Redesigning a nanobody against ribosomal protein uL22

Target, bacterial large ribosomal subunit protein uL22: MTATAALRHLRMSPRKLRPLCNEVRGKKVGDAVSFLMACRRKAAVPLLKLVRSAVANADRKGGVDVDNLYIRELLCDQGVTMKRWLTRAKGSASPILKRSSHLKVVLDEFTQ

Starting nanobody, numbered sequentially along the chain: QVQLVESGGGLVQAGGSLKVSCAASGRSVSDFIMAWFRQAPGKEREFVSGIYRIGVEFYADSVKGRFTISRDNTKNTVSLQMDSLKPEDTAVYYCAAGLRRRGSISDLETFDYWGQGTQVTVSS

Co-folded model of the target and the binder:
């Protein structure tokens, strides 16, 4: 059985999230949580929340051995990018891009 | 035979902190899914926090950010650190241990062994 969770419209760039996604993809849930809790990068916070939500969903299903879960899929897609303008001297403006992300995790039980 | 004994309950003022502990005998705490439940007068026993064998921690929404569960395999204990206590946290706190591999951590039926409970009272 699989369990999933998603975080949509996360106000954080995919550039900050994807390296951590790559680090934990495929890991046993226990190892992934330990890694993310020790990680000092700000992107670890939403990823830990995401993984914990998926574990809660697996637990709610009732037929899953939570102690035997691993991260089968972990997707980080680009969300909406918003422009903001920073006013400069002499009336000019510089664009600032505010990127967002969509995260999805799929947990599964180990085979054997 | 497995026995669970809670300790550390007491009276504390709102905003204060308290730590309750659960000592297990007969078997290692690492063999169990461990949880804390609480029951206020006139209410049903409700899930507070739990920890899976692999060390993943769970918290009820009402206590997230305020309570921390921990497990010490060398002392064979599970503890619940309770910070920023509110009067609504007043209850008897029960330690629970389950051997089931496929049960919900928040479901009472998951747990095979229960302690006698320890009273936590939070005054205004």
């Amino acid at each position: 059985m699989t369990a999933t969770a998603a975080l949509r419209h996360l106000r954080m760039s995919p550039r900050k999230l994807r390296p951590l996604c790559n680090e934990v993809r495929g890991k046993k849930v226990g190892d992934a949580v330990s890694f993310l809790m020790a990680c000092r990068r700000k992107a670890a916070v939403p990823l830990l929340k995401l993984v914990r939500s998926a574990v809660a969903n697996a637990d709610r299903k009732g037929g899953v051995d939570v102690d035997n879960l691993y991260i089968r899929e972990l997707l980080c897609d680009q969300g909406v990018t918003m422009k903001r303008w920073l006013t400069r001297a002499k009336g000019s403006a510089s664009p600032i891009l505010k990127r967002s992300s969509h995260l999805k995790v799929v947990l599964d039980e180990f085979t054997q | 035979q497995v026995q669970l004994v809670e300790s550390g309950g007491g009276l504390v003022q709102a905003g204060g902190s308290l730590k309750v502990s659960c000592a297990a005998s007969g078997r290692s705490v690492s063999d169990f899914i461990m949880a804390w439940f609480r029951q206020a007068p006139g209410k049903e026993r409700e899930f507070v926090s739990g920890i899976y064998r692999i060390g993943v921690e769970f918290y009820a929404d009402s206590v997230k950010g305020r309570f921390t569960i921990s497990r010490d395999n060398t002392k064979n204990t599970v503890s619940l650190q309770m910070d920023s206590l509110k009067p609504e946290d007043t209850a008897v706190y029960y330690c629970a241990a389950g051997l089931r591999r496929r049960g919900s951590i928040s479901d009472l039926e998951t747990f095979d062994y229960w302690g006698q409970g320890t009273q936590v009272t939070v005054s205004s």

Every structure and binding outcome here is a computational prediction, not a measurement.

1. Problem: The binder's Y52, in CDR2, hydrogen-bonds to target D59 and lies against D59, V66 and D67. Its I105, in CDR3, touches D59 and bonds to it through the backbone. Is the Y52→F, I105→G variant predicted to bind less well than the starting design? Solution: No, better. F52 gives up the hydrogen bond but reaches target V55, while G105 keeps the backbone bond. New salt bridges, from binder E57 to target R52 and binder R101 to target D67, may explain the gain. Both changes enter the running best, which only a better variant replaces.

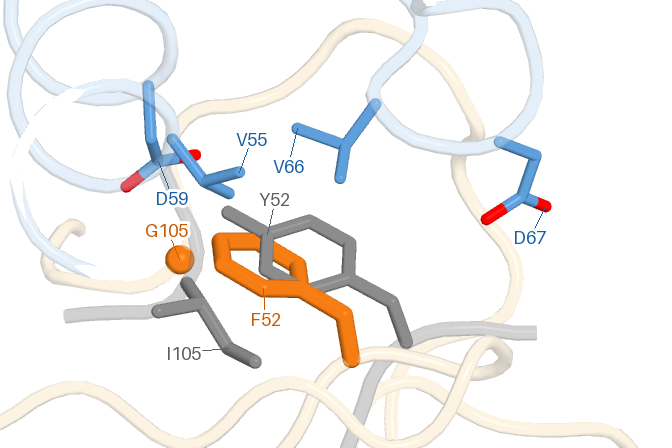
Y52→F and I105→G near target V55, D59, V66 and D67, with old side chains gray, new ones orange and target residues blue. Only one of the repeated predictions is pictured each time, with dashes for its possible hydrogen bonds; the discussion ignores those that don't recur across predictions.

2. Problem: Binder V56, in CDR2, rests on target V33, R52 and V55. In CDR3, R102 binds target G63, D65 and E109, while S104 and G105 bond to target D59. How is predicted binding affected by V56→R, R102→L, S104→T and G105→S? Solution: Very negatively, with no reliable pose. Leucine cannot pair with E109, and an arginine at 56 may repel target R52.

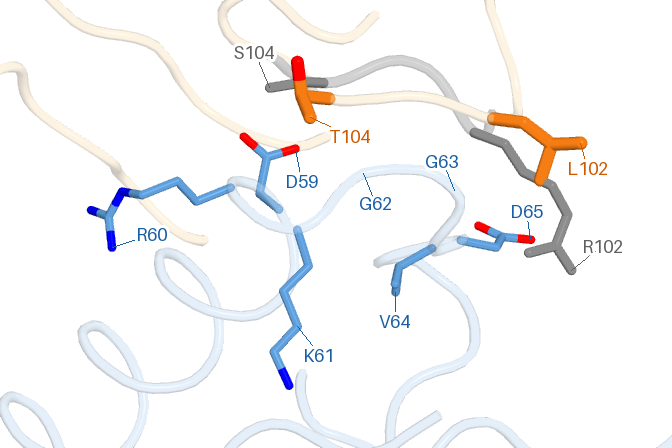
R102→L and S104→T, overlaid on the earlier pose, near target D59 and G63 to D65.

3. Problem: In CDR2, binder R53 pairs with target D67, E57 pairs with target R52, and V56 touches the target's helices. G105 bonds to target D59. Would you say R53→V, V56→S, E57→K and G105→S tighten or loosen predicted binding? Solution: They loosen it greatly, leaving the placement uncertain. Breaking both charge pairs is a plausible cause.

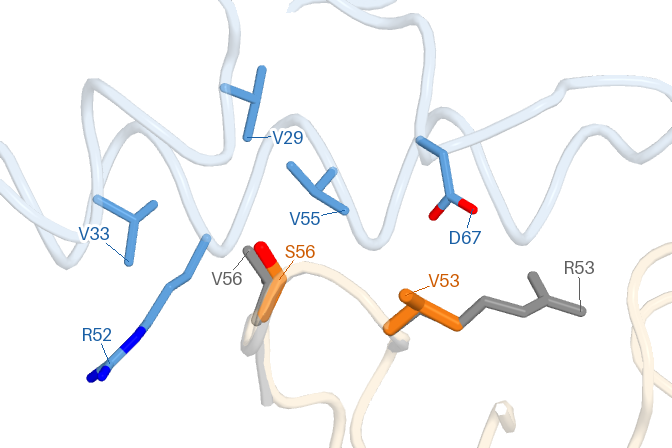
V56→S and R53→V, overlaid on the earlier pose, near target V33, R52, V55 and D67.

4. Problem: In CDR3, binder R101 pairs with target D65 and D67, R102 with E109, and G105 bonds to D59. V56 touches the target's helices. Would you keep or drop the V56→T, R101→S, R102→E, G105→D variant? Solution: Drop it; predicted binding suffers badly and no dependable pose emerges. Trading positive charges for negative ones probably repels this acidic patch.

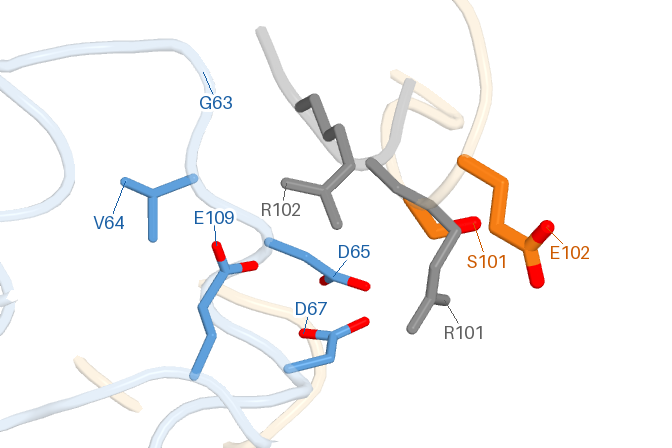
R102→E and R101→S, overlaid on the earlier pose, near target D65, D67 and E109.

5. Problem: Binder F52 touches target V55, D59 and V66, R101 and R102 pair with the target's acids, and G105 bonds to D59. Is the F52→R, R101→W, R102→I, G105→V variant predicted to be stronger or weaker than the running best? Solution: Weaker. Binder R52 bridges to target D59, D65 and D67, and V105 leans on D59, but W101 and I102 make only uncharged contacts. The new salt bridges seem to replace the old ones only partly.

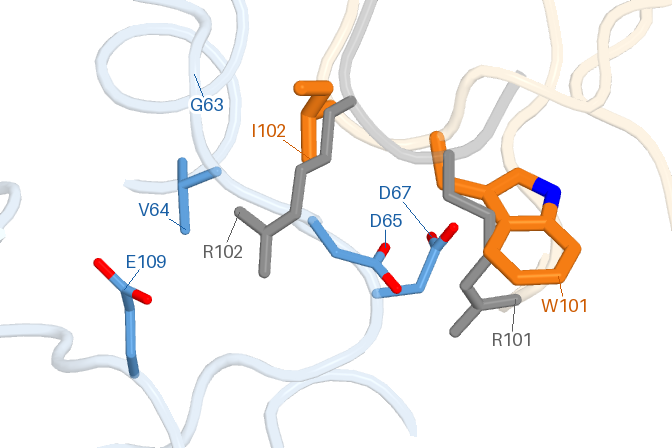
R102→I and R101→W near target G63, D65, D67 and E109.

6. Problem: Binder I54, in CDR2, nestles against target V29, G30, V66 and D67. F52 also touches V66, and R101 and R102 reach target D65. Is the F52→D, I54→M, R101→Y, R102→K variant predicted to bind less well than the running best? Solution: Yes, much less well, without a trustworthy pose. An aspartate beside target D59 and a lost charge at 101 could both hurt.

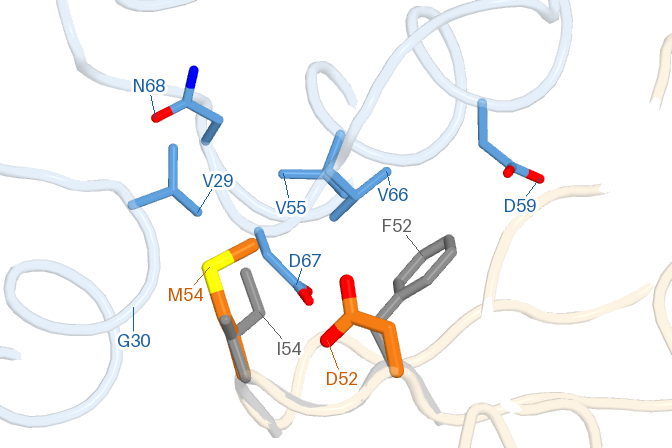
I54→M and F52→D, overlaid on the earlier pose, near target V29, G30, D59 and V66.

7. Problem: Binder V56 contacts target V33, R52 and V55, and R101 pairs with target D65 and D67. What do V56→T and R101→S do to predicted binding? Solution: They harm it severely, and the pose is unresolved. This pair thus fails even without variant 4's added acids. Threonine is about valine's size, so the lost arginine is the likelier cause.

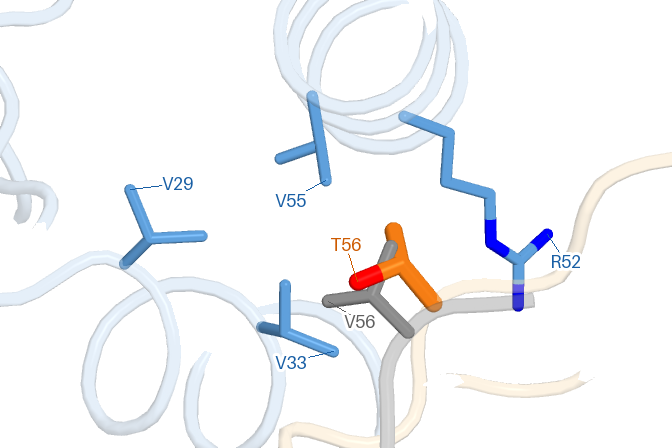
V56→T near target V29, V33, R52 and V55.

8. Problem: In CDR2, binder I54 lies against target V29 and V66, while F58 only grazes D59. R101 and R102 hold the target's acids. Could you tell me whether I54→R, F58→V, R101→Y and R102→A should give tighter or looser binding? Solution: Far looser in the model, which finds no convincing pose. CDR3 loses its salt-bridging arginines, and a charge at 54 probably suits the neighbouring valines poorly.

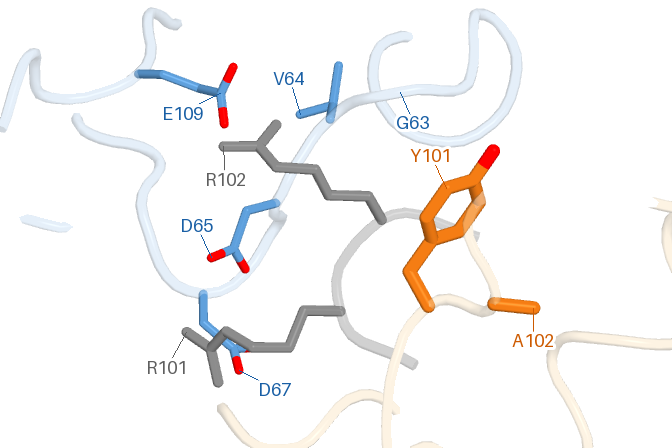
R101→Y and R102→A, overlaid on the earlier pose, near target D65, D67 and E109.

9. Problem: Binder R53 pairs with target D67 and R102 with E109. V56 touches the target's helices, and G105 bonds to D59. Is the R53→S, V56→I, R102→L, G105→K variant one to keep or drop? Solution: Drop it; predicted binding falls sharply, with no settled pose. A lysine near D59 apparently cannot offset the lost arginines.

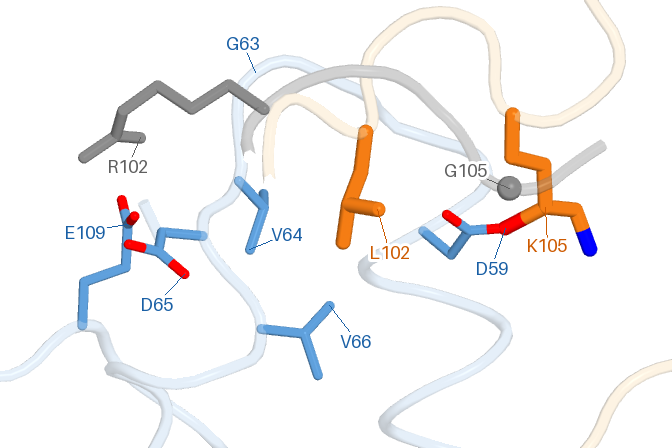
R102→L and G105→K near target D59, G63, D65 and E109.

10. Problem: Binder F52 touches target V55, D59 and V66, and E57 pairs with target R52. In CDR3, G103 skims target D59 and G105 bonds to it. Is the F52→Y, E57→T, G103→Y, G105→I variant predicted to be stronger or weaker than the running best? Solution: Stronger, and it becomes the running best. Y52 regains its hydrogen bond to D59, I105 keeps the backbone bond, and the backbones of binder R53 and I54 bond to target D67. These bonds may outweigh the lost salt bridge at 57 and packing at 56. Y103 hardly meets the target.

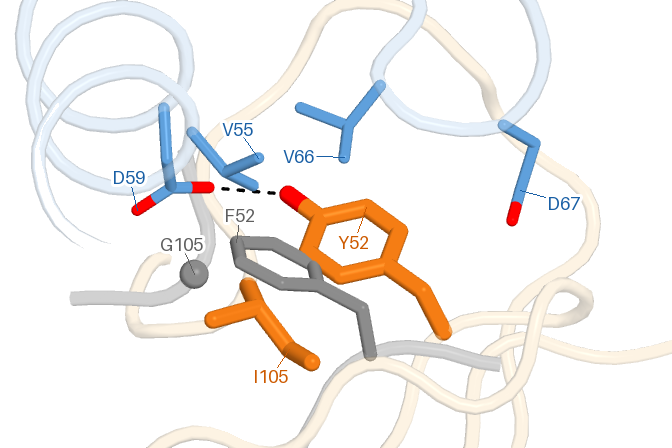
F52→Y and G105→I near target V55, D59, V66 and D67.

11. Problem: Binder R53 holds target D67 by a salt bridge and a backbone bond, while T57 brushes target R52. Is the R53→S, T57→S variant predicted to bind less well than the running best? Solution: Yes, far less well. S53 still hydrogen-bonds to D67, but S57 has no stable contact, and binder R101 switches from target D65 to D67. A neutral hydrogen bond seems a poor substitute for the charge at 53.

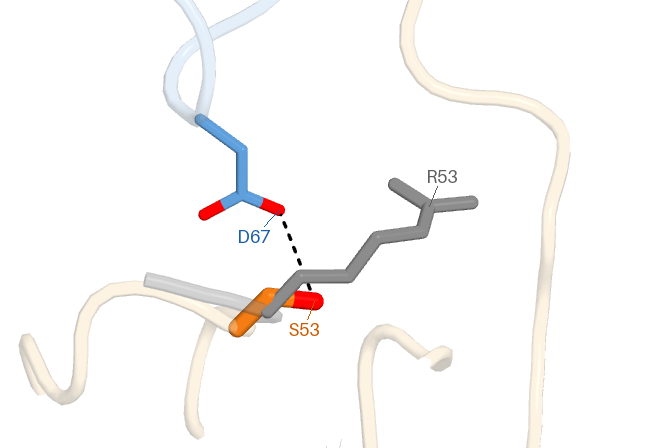
R53→S beside target D67.

12. Problem: Binder R102 bonds to the backbone of target G63, lies along G63 to D65 and pairs with E109. I105 bonds to target D59. How does predicted binding respond to R102→Y and I105→T? Solution: Very negatively. T105 adds a bond to D59, and Y102 keeps the packing. But the E109 salt bridge and the side-chain bond to G63 vanish, as do CDR2's backbone bonds to D67, probably outweighing that gain.

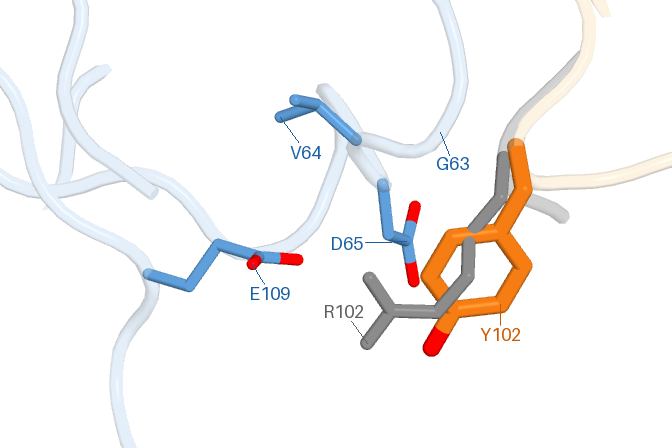
R102→Y near target G63, V64, D65 and E109.

13. Problem: Binder R101 pairs with target D65, and R102 with E109. Would you say R101→K and R102→K make predicted binding tighter or looser? Solution: Much looser, unfortunately. K101 still pairs with D65, but K102 touches only target G63. Charge alone seems insufficient at 102, where arginine's longer, forked tip can reach both E109 and the G63 backbone.

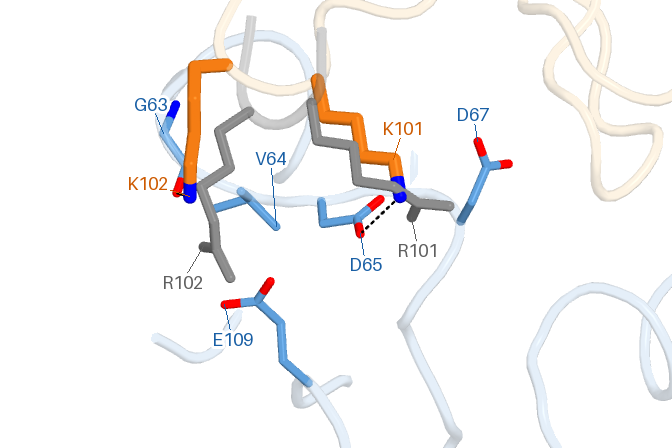
R102→K and R101→K near target G63, D65 and E109.

14. Problem: Binder R102 spans target G63 to D65 and reaches E109, while Y103 just skirts D59. Would you keep or drop the R102→Y, Y103→M variant? Solution: Drop it; predicted binding suffers greatly. M103 is as marginal as the tyrosine was. Y102 again keeps the packing but loses arginine's side-chain bonds, which points to those bonds as the cause.

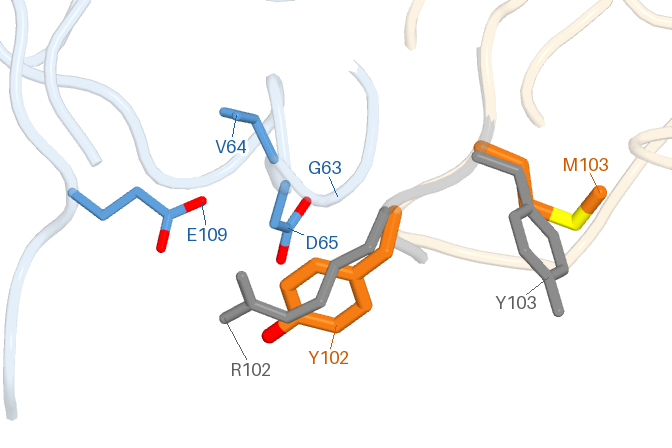
R102→Y and Y103→M near target G63, V64, D65 and E109.

15. Problem: Binder F58 lies on the target helix at V55, A56 and D59, and R101 pairs with target D65. Is the F58→M, R101→K variant predicted to be stronger or weaker than the running best? Solution: Weaker. K101 keeps the salt bridge, but M58 misses V55, and CDR2 loses its backbone bonds to target D67. The aromatic ring may help seat that loop, though either change could be responsible.

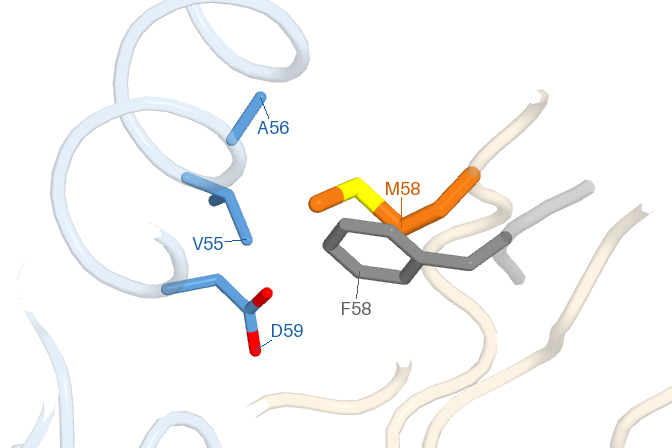
F58→M near target V55, A56 and D59.

16. Problem: Binder Y52 and S104 both hydrogen-bond to target D59, and Y52 also touches V66 and D67. Is the Y52→R, S104→Y variant predicted to bind less well than the running best? Solution: Yes, by a wide margin. Binder R52 pairs with D59 but leaves D67, while Y104 rests on target D59 and R60 without a hydrogen bond. The added charge seems not to repay those losses.

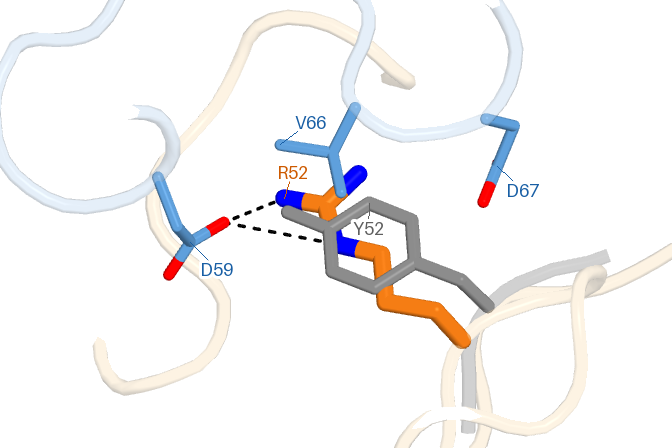
Y52→R near target D59, V66 and D67.

17. Problem: Binder I54 fits against target V29, G30, V66 and D67, and R101 pairs with target D65. How is predicted binding affected by I54→Y and R101→F? Solution: Very negatively; no credible pose is found. Tyrosine may be too bulky for that niche, and phenylalanine cannot form a salt bridge.

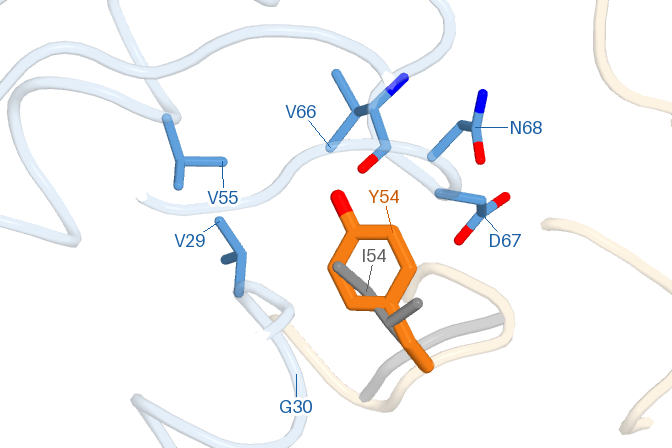
I54→Y, overlaid on the earlier pose, near target V29, G30, V66 and D67.

18. Problem: Binder Y52 bonds to target D59, R53 pairs with D67, F58 covers V55, A56 and D59, and Y103 grazes D59. Could you tell me whether Y52→I, R53→N, F58→L and Y103→R tighten or loosen predicted binding? Solution: They loosen it a great deal. I52 touches only target V66, N53 loses the salt bridge, L58 misses V55, and R103 stays peripheral. The thinner CDR2 contact is the likely reason.

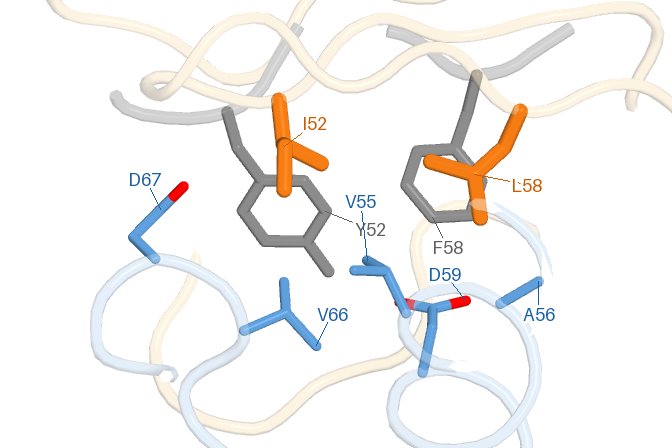
F58→L and Y52→I near target V55, A56, D59, V66 and D67.

19. Problem: Binder Y52 bonds to target D59, R53 and R101 pair with D67 and D65, and V56 lightly meets V29, V33 and V55. Keep or drop the Y52→W, R53→S, V56→I, R101→L variant? Solution: Drop it; predicted binding is far poorer and the pose uncertain. Both aspartates of the target loop lose their partners, which probably matters most.

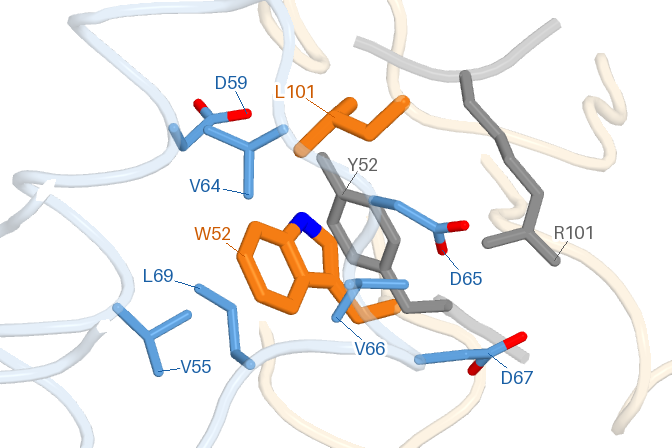
Y52→W and R101→L near target D59, D65, V66 and D67.

The best design overall is variant 10: QVQLVESGGGLVQAGGSLKVSCAASGRSVSDFIMAWFRQAPGKEREFVSGIYRIGVTFYADSVKGRFTISRDNTKNTVSLQMDSLKPEDTAVYYCAAGLRRRYSISDLETFDYWGQGTQVTVSS

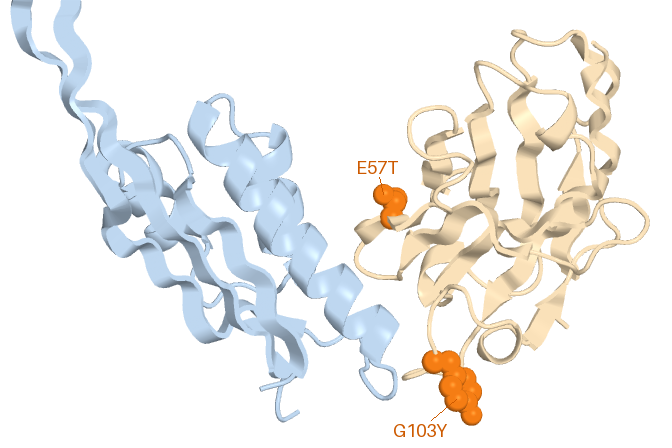
The final complex, with the target pale blue, the binder pale orange and side chains that differ from the start as orange spheres.

This design has a confidently modelled interface and is predicted to bind far better than the start. Because positions 52 and 105 reverted, it differs only by E57→T and G103→Y. Neither residue makes much contact, so the contacts do not explain the gain, and no variant separates the two.

The predictions favor binder arginines at 53, 101 and 102, facing target D67, D65 and E109 respectively. Every variant that replaced one fared worse, though always alongside other changes. They favor an aromatic ring at binder 52, isoleucine at 54 against target V29, G30 and V66, and phenylalanine at 58 on the target helix. Target D59 is best met by hydrogen bonds from binder Y52, S104 and the backbone at 105, where both isoleucine and glycine appear in improved designs. The predictions argue against acids facing the target's acidic patch, against bulk or charge at binder 54, and against treating lysine as arginine's equal at 102.